Client: How does a minibinder grip a site made mostly of loops, with exposed backbone, many positive charges and only scattered hydrophobic side chains? My target is a 3D domain-containing protein from Blastocatellia.

Target: MRTKAATTSSAAGSFTATAYCLRGRTAMGHGVRRGIIAADPRVLRLGSTVNLAGSGYTGSYLVSDTGGRIKGRKIDIWVPSCAEAKRFGRRTVQVN

Starting binder: QSTLNGVTAELTEIDEENKLATYEVDYKDIDGEPDTGYIKFDSTKEIVRSNIPVDKEHALSLILRKDENGNYVIISAKILSNEELEQ

A model of the two together, with the target as the first chain:
């Protein structure tokens, strides 16, 4: 049996990131705010905290959301404006 | 398993220690293509509200109610635009 945190920690490494600006609630029912990401919960468990590095978005993020097309090693970073989301585009980031 | 408006929710995980339930949600996206999302919430609540981003401008807005057996059933399932979500 694997250690309890190893799968979540061992999911660290490169992810493809996009950004989104949807208002309202996340998949966990939280109000959206900076510091939230959407992820595939089979890769990064809902409710966990991860660290992102790169692209000016370095920091601690709560995995509070899912996304219909966020599967595997993809994340979607919540940002408060849709213009910021469009400027983000698609980038590779490091998740720890 | 609960279904409403072509959206299906099925329990996939219970975390008894933290009192959280996780449901897998199958739905059709804006283009009519099947897709899957997940919601996770406080299983002590009678009514829960969660959204699943469908695309950059829409989310599937869900309300579920706990039935007499402790299972959550969908009582509202609507795809809302970002403008509608702000209301």
């Amino acid at each position: 049996m694997r250690t309890k945190a190893a799968t979540t920690s061992s999911a660290a490494g490169s992810f493809t990131a996009t950004a989104y600006c949807l208002r309202g609630r996340t998949a966990m029912g939280h109000g959206v705010r900076r510091g939230i990401i959407a992820a595939d919960p089979r890769v990064l468990r809902l409710g966990s905290t991860v660290n992102l590095a790169g692209s000016g978005y370095t920091g601690s993020y709560l995995v509070s959301d899912t996304g219909g097309r966020i599967k595997g090693r993809k994340i979607d970073i919540w940002v408060p404006s849709c213009a910021e989301a469009k400027r983000f585009g698609r980038r590779t980031v490091q998740v720890n | 398993q609960s279904t409403l408006n072509g959206v299906t929710a099925e329990l996939t995980e219970i975390d008894e220690e933290n009192k959280l339930a996780t449901y897998e949600v199958d739905y059709k996206d804006i283009d009519g293509e099947p897709d899957t999302g997940y919601i996770k919430f406080d299983s002590t609540k009678e009514i829960v509200r969660s959204n699943i981003p469908v695309d950059k401008e829409h989310a599937l807005s869900l309300i579920l109610r706990k039935d007499e057996n402790g299972n959550y059933v969908i009582i509202s399932a609507k795809i809302l635009s970002n403008e509608e979500l702000e209301q």

Consultant: Polar groups that give up water need new partners, while nonpolar ones need a close fit. Nothing here is measured in a lab: the structures and the effect of each change are computed predictions. Each mutant is built on the best design so far and compared with it.

Client: What does D35K do?

Consultant: Predicted affinity falls sharply. Binder Asp35, on the fourth strand, lies against target Gly68 and forms a salt bridge with Lys71. Lysine would put like charges together, a plausible cause, though the mutant has no reliable pose to inspect.

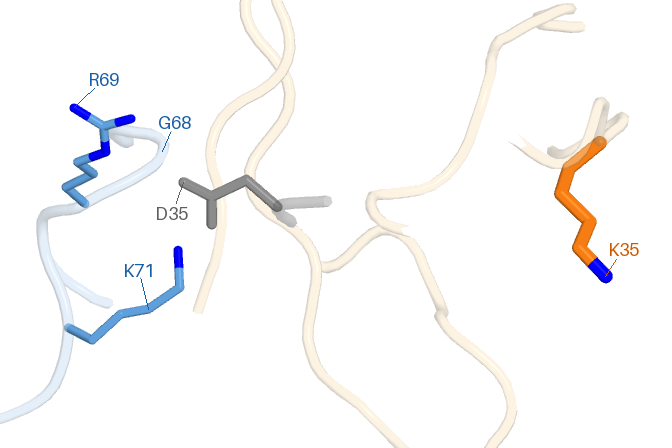
D35K overlaid on the earlier pose near Gly68, Arg69 and Lys71, with the old side chain gray, the new one orange and target residues blue. Dashes in these pictures mark polar contacts in a single prediction; only those that persist from model to model count as bonds in the text.

Client: And E24K with E86A?

Consultant: This mutant ranks better and becomes the best design so far. Position 24, on the third strand, has no consistent target contact either way. In the helix, Ala86 still rests on target Arg23 but gives up glutamate's salt bridge. That bridge seems dispensable, but the contacts don't explain the gain, and neither change can be credited alone.

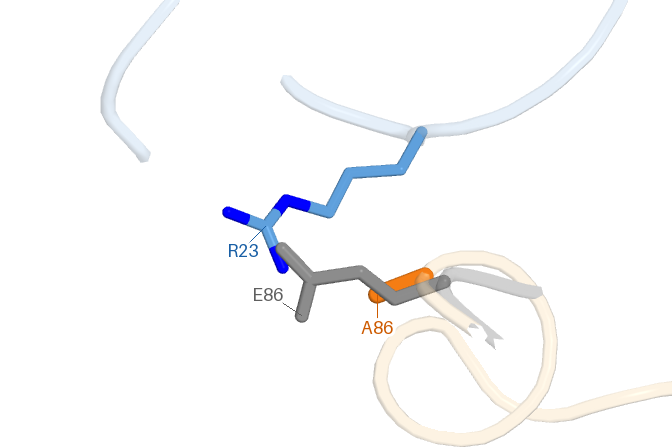
E86A beside target Arg23.

Client: What about K40A with R49Q?

Consultant: It is a much poorer predicted binder. On the fourth strand, Lys40 touches target Met28 and Leu46 and hydrogen bonds to the Leu46 backbone. Alanine loses that bond and Met28, which binder Leu20 picks up. On the fifth strand, Gln49 lies against target Arg25 as arginine does. I suspect the lysine's loss, though the pair can't prove it.

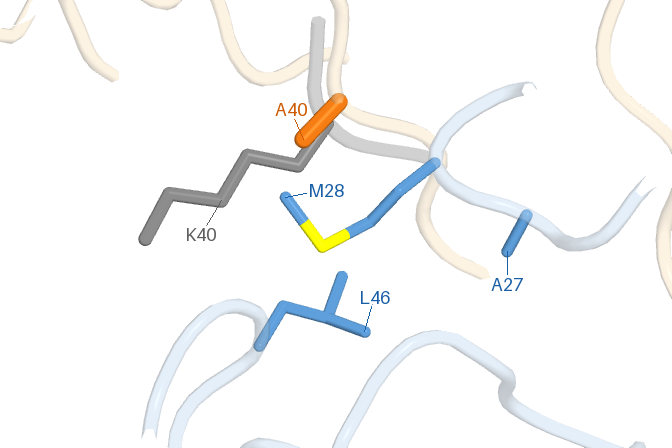
K40A with target Ala27, Met28 and Leu46.

Client: How does I52N fare?

Consultant: It ranks far worse. Ile52, on the fifth strand, only grazes target Thr66 and Gly67. Asparagine adds a hydrogen bond to Thr66, but binder Arg49 leaves target Arg25, and binder Lys56 loses its bond to Thr18. A polar group here may unsettle the strand.

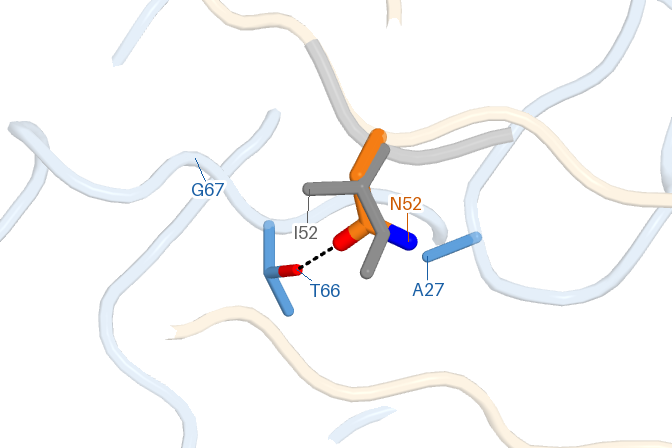
I52N near target Ala27, Thr66 and Gly67.

Client: Suppose we combine N51V and E57L.

Consultant: Predicted affinity is far lower. Asn51, also on the fifth strand, hydrogen bonds to the target's Arg25 backbone and pairs main chain to main chain with Thr26 and Ala27. Valine still touches this loop, but of those bonds keeps only the one to Ala27. Loop position 57 just brushes target Leu22 either way, so valine is the likelier cause.

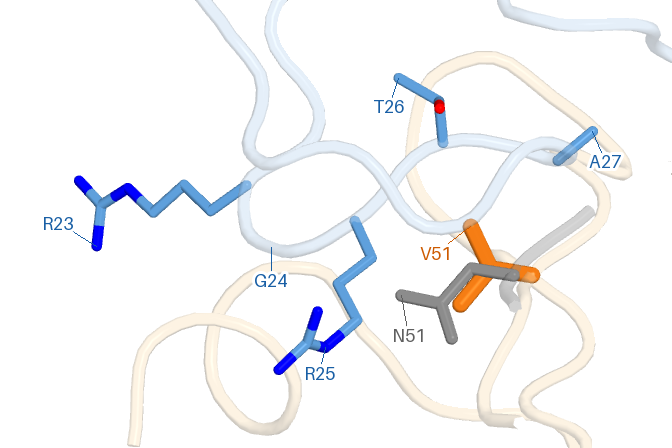
N51V along the target loop from Arg23 to Ala27.

Client: What happens with K40H and A86L?

Consultant: The mutant ranks much worse, with no dependable pose. Lysine's bond to target Leu46 and alanine's contact with Arg23 are both at stake, and I can't separate them.

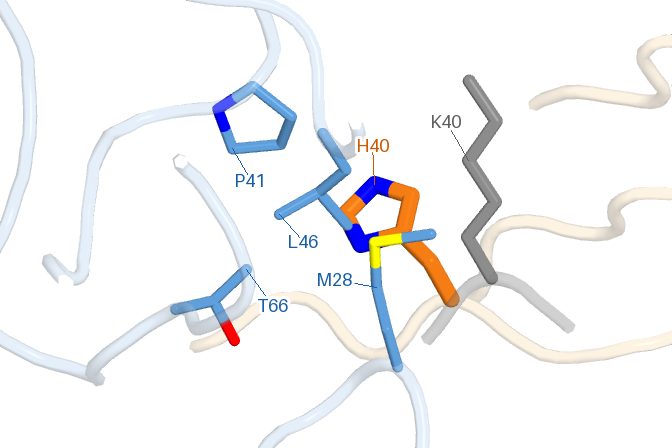
K40H near target Met28, Pro41, Leu46 and Thr66.

Client: And L85M alone?

Consultant: Predicted affinity falls a long way. Leu85, in the helix, leans on target Arg23, whereas methionine touches Leu22 instead, and binder Lys56 loses its bond to Thr18. Branched leucine may seat the helix better, though these small shifts hardly explain so large a drop.

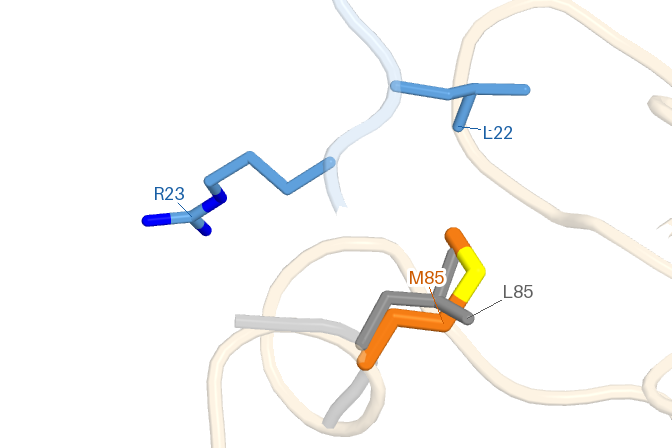
L85M beside target Leu22 and Arg23.

Client: What of N51G with P53F?

Consultant: It is a far poorer predicted binder. Pro53, on the fifth strand, touches target Leu22 and Asp65. Phenylalanine trades Asp65 for a wider patch including Tyr20, Ile70 and Asp76. Gly51 keeps the main-chain pairing but loses asparagine's hold on target Arg25. That loss, the ring's bulk or both could be responsible.

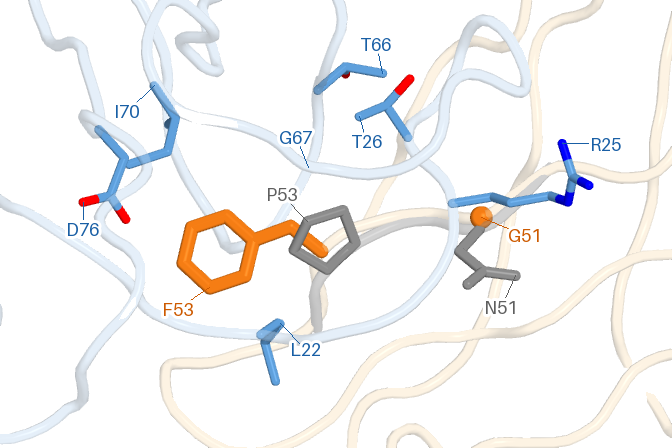
P53F and N51G with target Leu22, Arg25, Thr26, Thr66, Ile70 and Asp76.

Client: What does N51M do by itself?

Consultant: It ranks far worse and yields no trustworthy pose. Methionine can't replace the amide's hydrogen bond to the target's Arg25 backbone. With no other change involved, this is direct evidence that the predictions depend on Asn51.

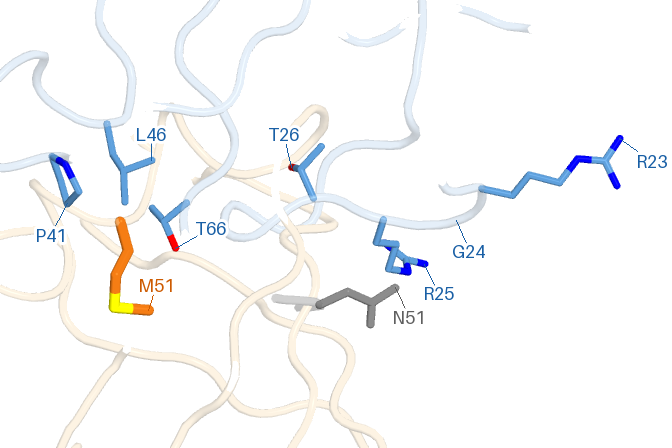
N51M overlaid on the earlier pose near target Arg23, Gly24, Arg25 and Thr26.

Client: How about K40A with N82Q?

Consultant: Predicted affinity is much lower. In the helix, Gln82 preserves asparagine's bonds to the target's Cys21 and Arg23 backbone and its contact with Leu22. Ala40 again loses target Met28 and the Leu46 bond, making it the stronger suspect.

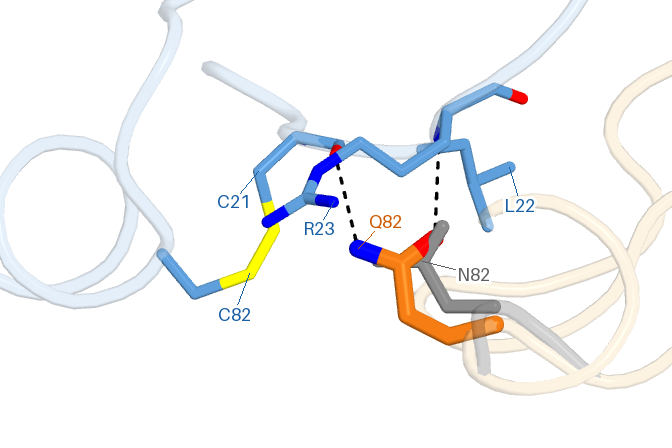
N82Q with target Cys21, Leu22, Arg23 and Cys82.

Client: And Y38Q with L85V?

Consultant: This mutant ranks much worse, and its pose is uncertain. Tyr38, on the fourth strand, covers target Pro41 and makes a backbone hydrogen bond with Thr66, while Leu85 meets Arg23. Both replacements shrink a nonpolar surface, so either could matter.

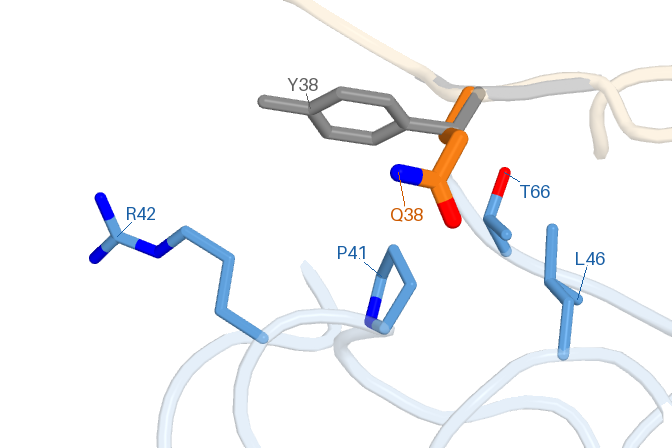
Y38Q overlaid on the earlier pose near target Pro41, Arg42, Leu46 and Thr66.

Client: What about I39Y with R49T?

Consultant: Predicted affinity falls steeply, again without a credible pose. Ile39, on the fourth strand, sits against target Ala27, and Arg49 against Arg25. Tyrosine might crowd its spot, or threonine might fall short.

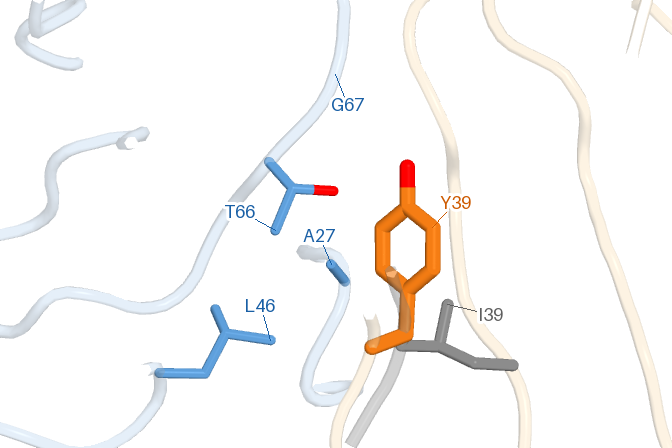
I39Y overlaid on the earlier pose near target Ala27, Leu46, Thr66 and Gly67.

Client: How does P53I fare?

Consultant: Predicted affinity rises, making this the best design so far. Isoleucine keeps proline's contacts with target Leu22 and Asp65 and adds Tyr20 and Thr66, while its main-chain bond moves from Gly68 to Thr66. Unlike proline, it has a backbone NH to donate. That and the added packing probably outweigh the lost bonds from binder Thr36 to target Lys71 and binder Lys56 to target Thr18.

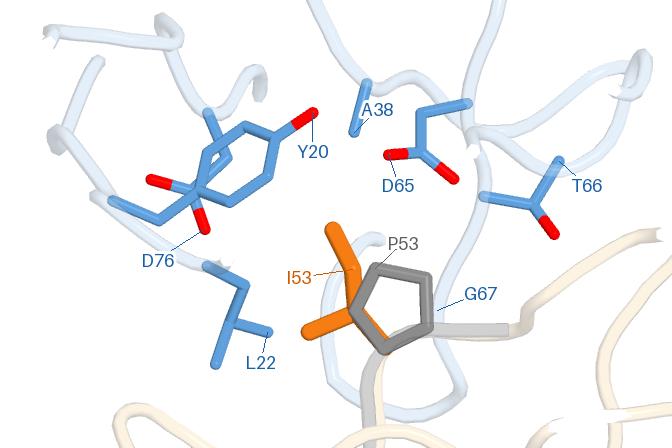
P53I among target Tyr20, Leu22, Ala38, Asp65, Thr66 and Asp76.

Client: And I39L with S50M?

Consultant: Predicted affinity is about the same, so neither is kept. Leu39 touches target Ala27 as isoleucine does. On the fifth strand, Met50 gives up serine's bond to the Ala27 backbone but adds contact with target Met28, perhaps an even trade.

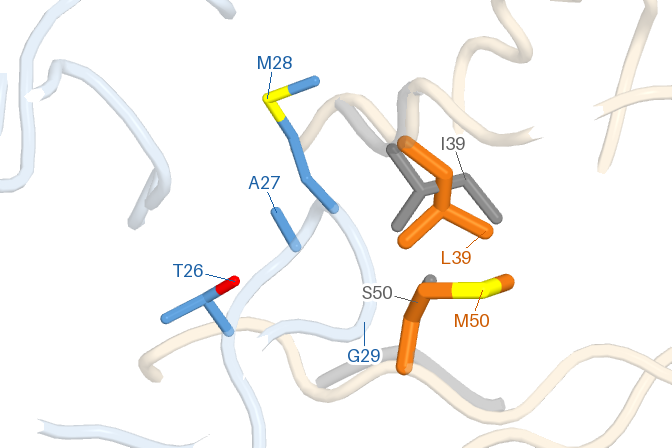
S50M and I39L beside target Thr26, Ala27, Met28 and Gly29.

Client: What does N51S with I53Y give?

Consultant: A much poorer predicted binder. Ser51 keeps the bond to the target's Arg25 backbone but no longer nestles against that residue. Tyr53 loses isoleucine's packing with target Asp65 and Thr66, reaches Ala38 and hydrogen bonds to Asp76. New contacts don't guarantee a better fit, but both rings tried here come with Asn51 replaced, so neither is judged alone.

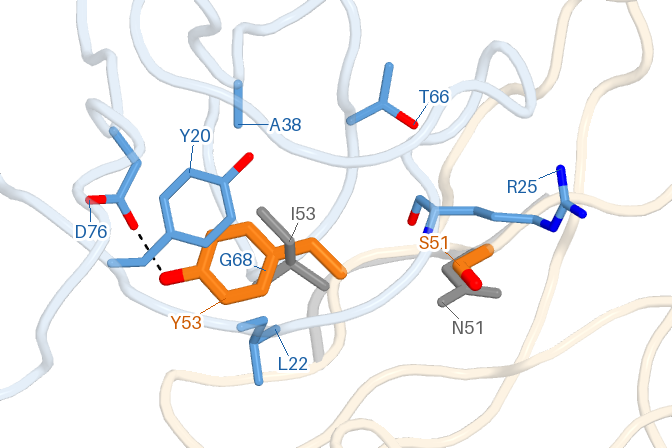
I53Y and N51S with target Tyr20, Leu22, Arg25, Ala38, Thr66 and Asp76.

Client: And N51R with V54I?

Consultant: It ranks far worse. Arg51 bonds to the target's Arg23 and Arg25 backbone and forms a salt bridge with Asp65, but asparagine's main-chain pairing with Thr26 and Ala27 disappears, as does binder Lys40's with Ala27. Neighboring position 54 only skims target Arg69 either way. The long arginine probably pries the strands from the loop.

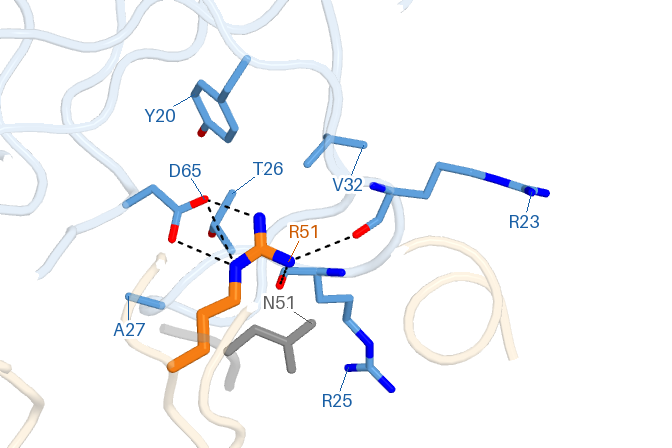
N51R near target Arg23, Arg25, Thr26, Ala27 and Asp65.

Client: What does K40H do alone?

Consultant: Predicted affinity is far lower. Histidine keeps the main-chain bond to target Ala27 and the packing on Met28 and Leu46, and removes a like-charge pairing with Arg45. However, it loses the bond to the Leu46 backbone, suggesting that lysine's long reach to that carbonyl is worth the repulsion.

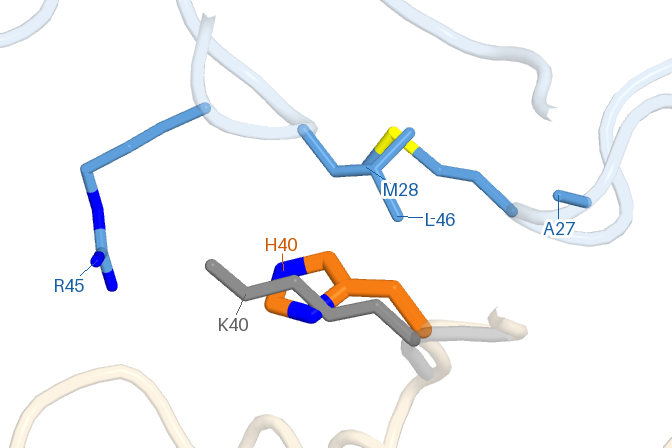
K40H with target Ala27, Met28, Arg45 and Leu46.

Client: How about I52L?

Consultant: It ranks about level and isn't carried forward. Leucine sits more firmly on target Thr66, and binder Asp35 swaps its packing on Gly68 for bonds to the Gly68 and Arg69 backbone. Set beside asparagine, this suggests that position 52 needs nonpolar character more than an exact shape.

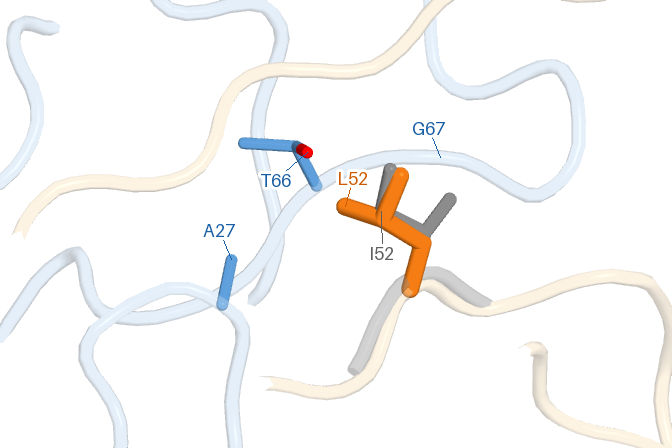
I52L near target Ala27, Thr66 and Gly67.

Client: And K40F?

Consultant: Predicted affinity falls sharply. Phenylalanine preserves the contacts with target Ala27, Met28 and Leu46, but its ring can't donate a hydrogen bond to the Leu46 backbone. Alanine and histidine lose the same bond, so packing alone seems insufficient.

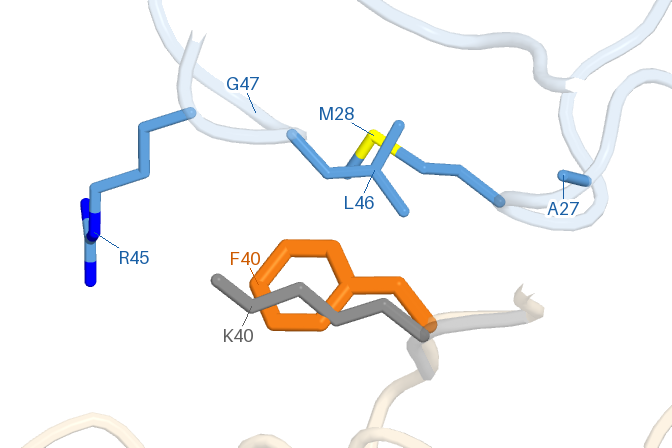
K40F with target Ala27, Met28, Arg45, Leu46 and Gly47.

Client: Which design is best overall?

Consultant: The one carrying E24K, E86A and P53I. It is a far better predicted binder than the start, with a confidently modelled interface.

Final binder: QSTLNGVTAELTEIDEENKLATYKVDYKDIDGEPDTGYIKFDSTKEIVRSNIIVDKEHALSLILRKDENGNYVIISAKILSNEELAQ

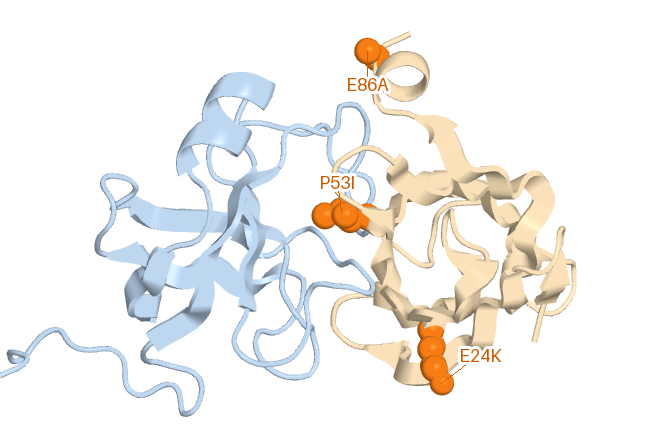
The final complex, with the target pale blue, the binder pale orange and side chains that differ from the start as orange spheres.

Client: So what does this target want from a binder?

Consultant: The predictions favor strands that satisfy its exposed loop backbone. That means Asn51's compact amide at target Arg25, Lys40's long donor reaching target Leu46, and isoleucine at binder position 53 against target Tyr20, Leu22 and Thr66. They also favor acidic Asp35 facing target Lys71, an aliphatic residue at binder position 52, and Leu85 against target Arg23. Binder Tyr38 and Asn82 make contacts worth keeping, though neither is tested alone. Binder positions 39 and 50 tolerate leucine and methionine together, and position 86 needs no acid when Lys24 is present.

In the binder, avoid lysine at 35, rings at 40, asparagine at 52, methionine at 85 and replacing Asn51. Above all, the predictions discourage gaining side-chain contacts at the cost of the bonds from Lys40 and Asn51 to the target's backbone.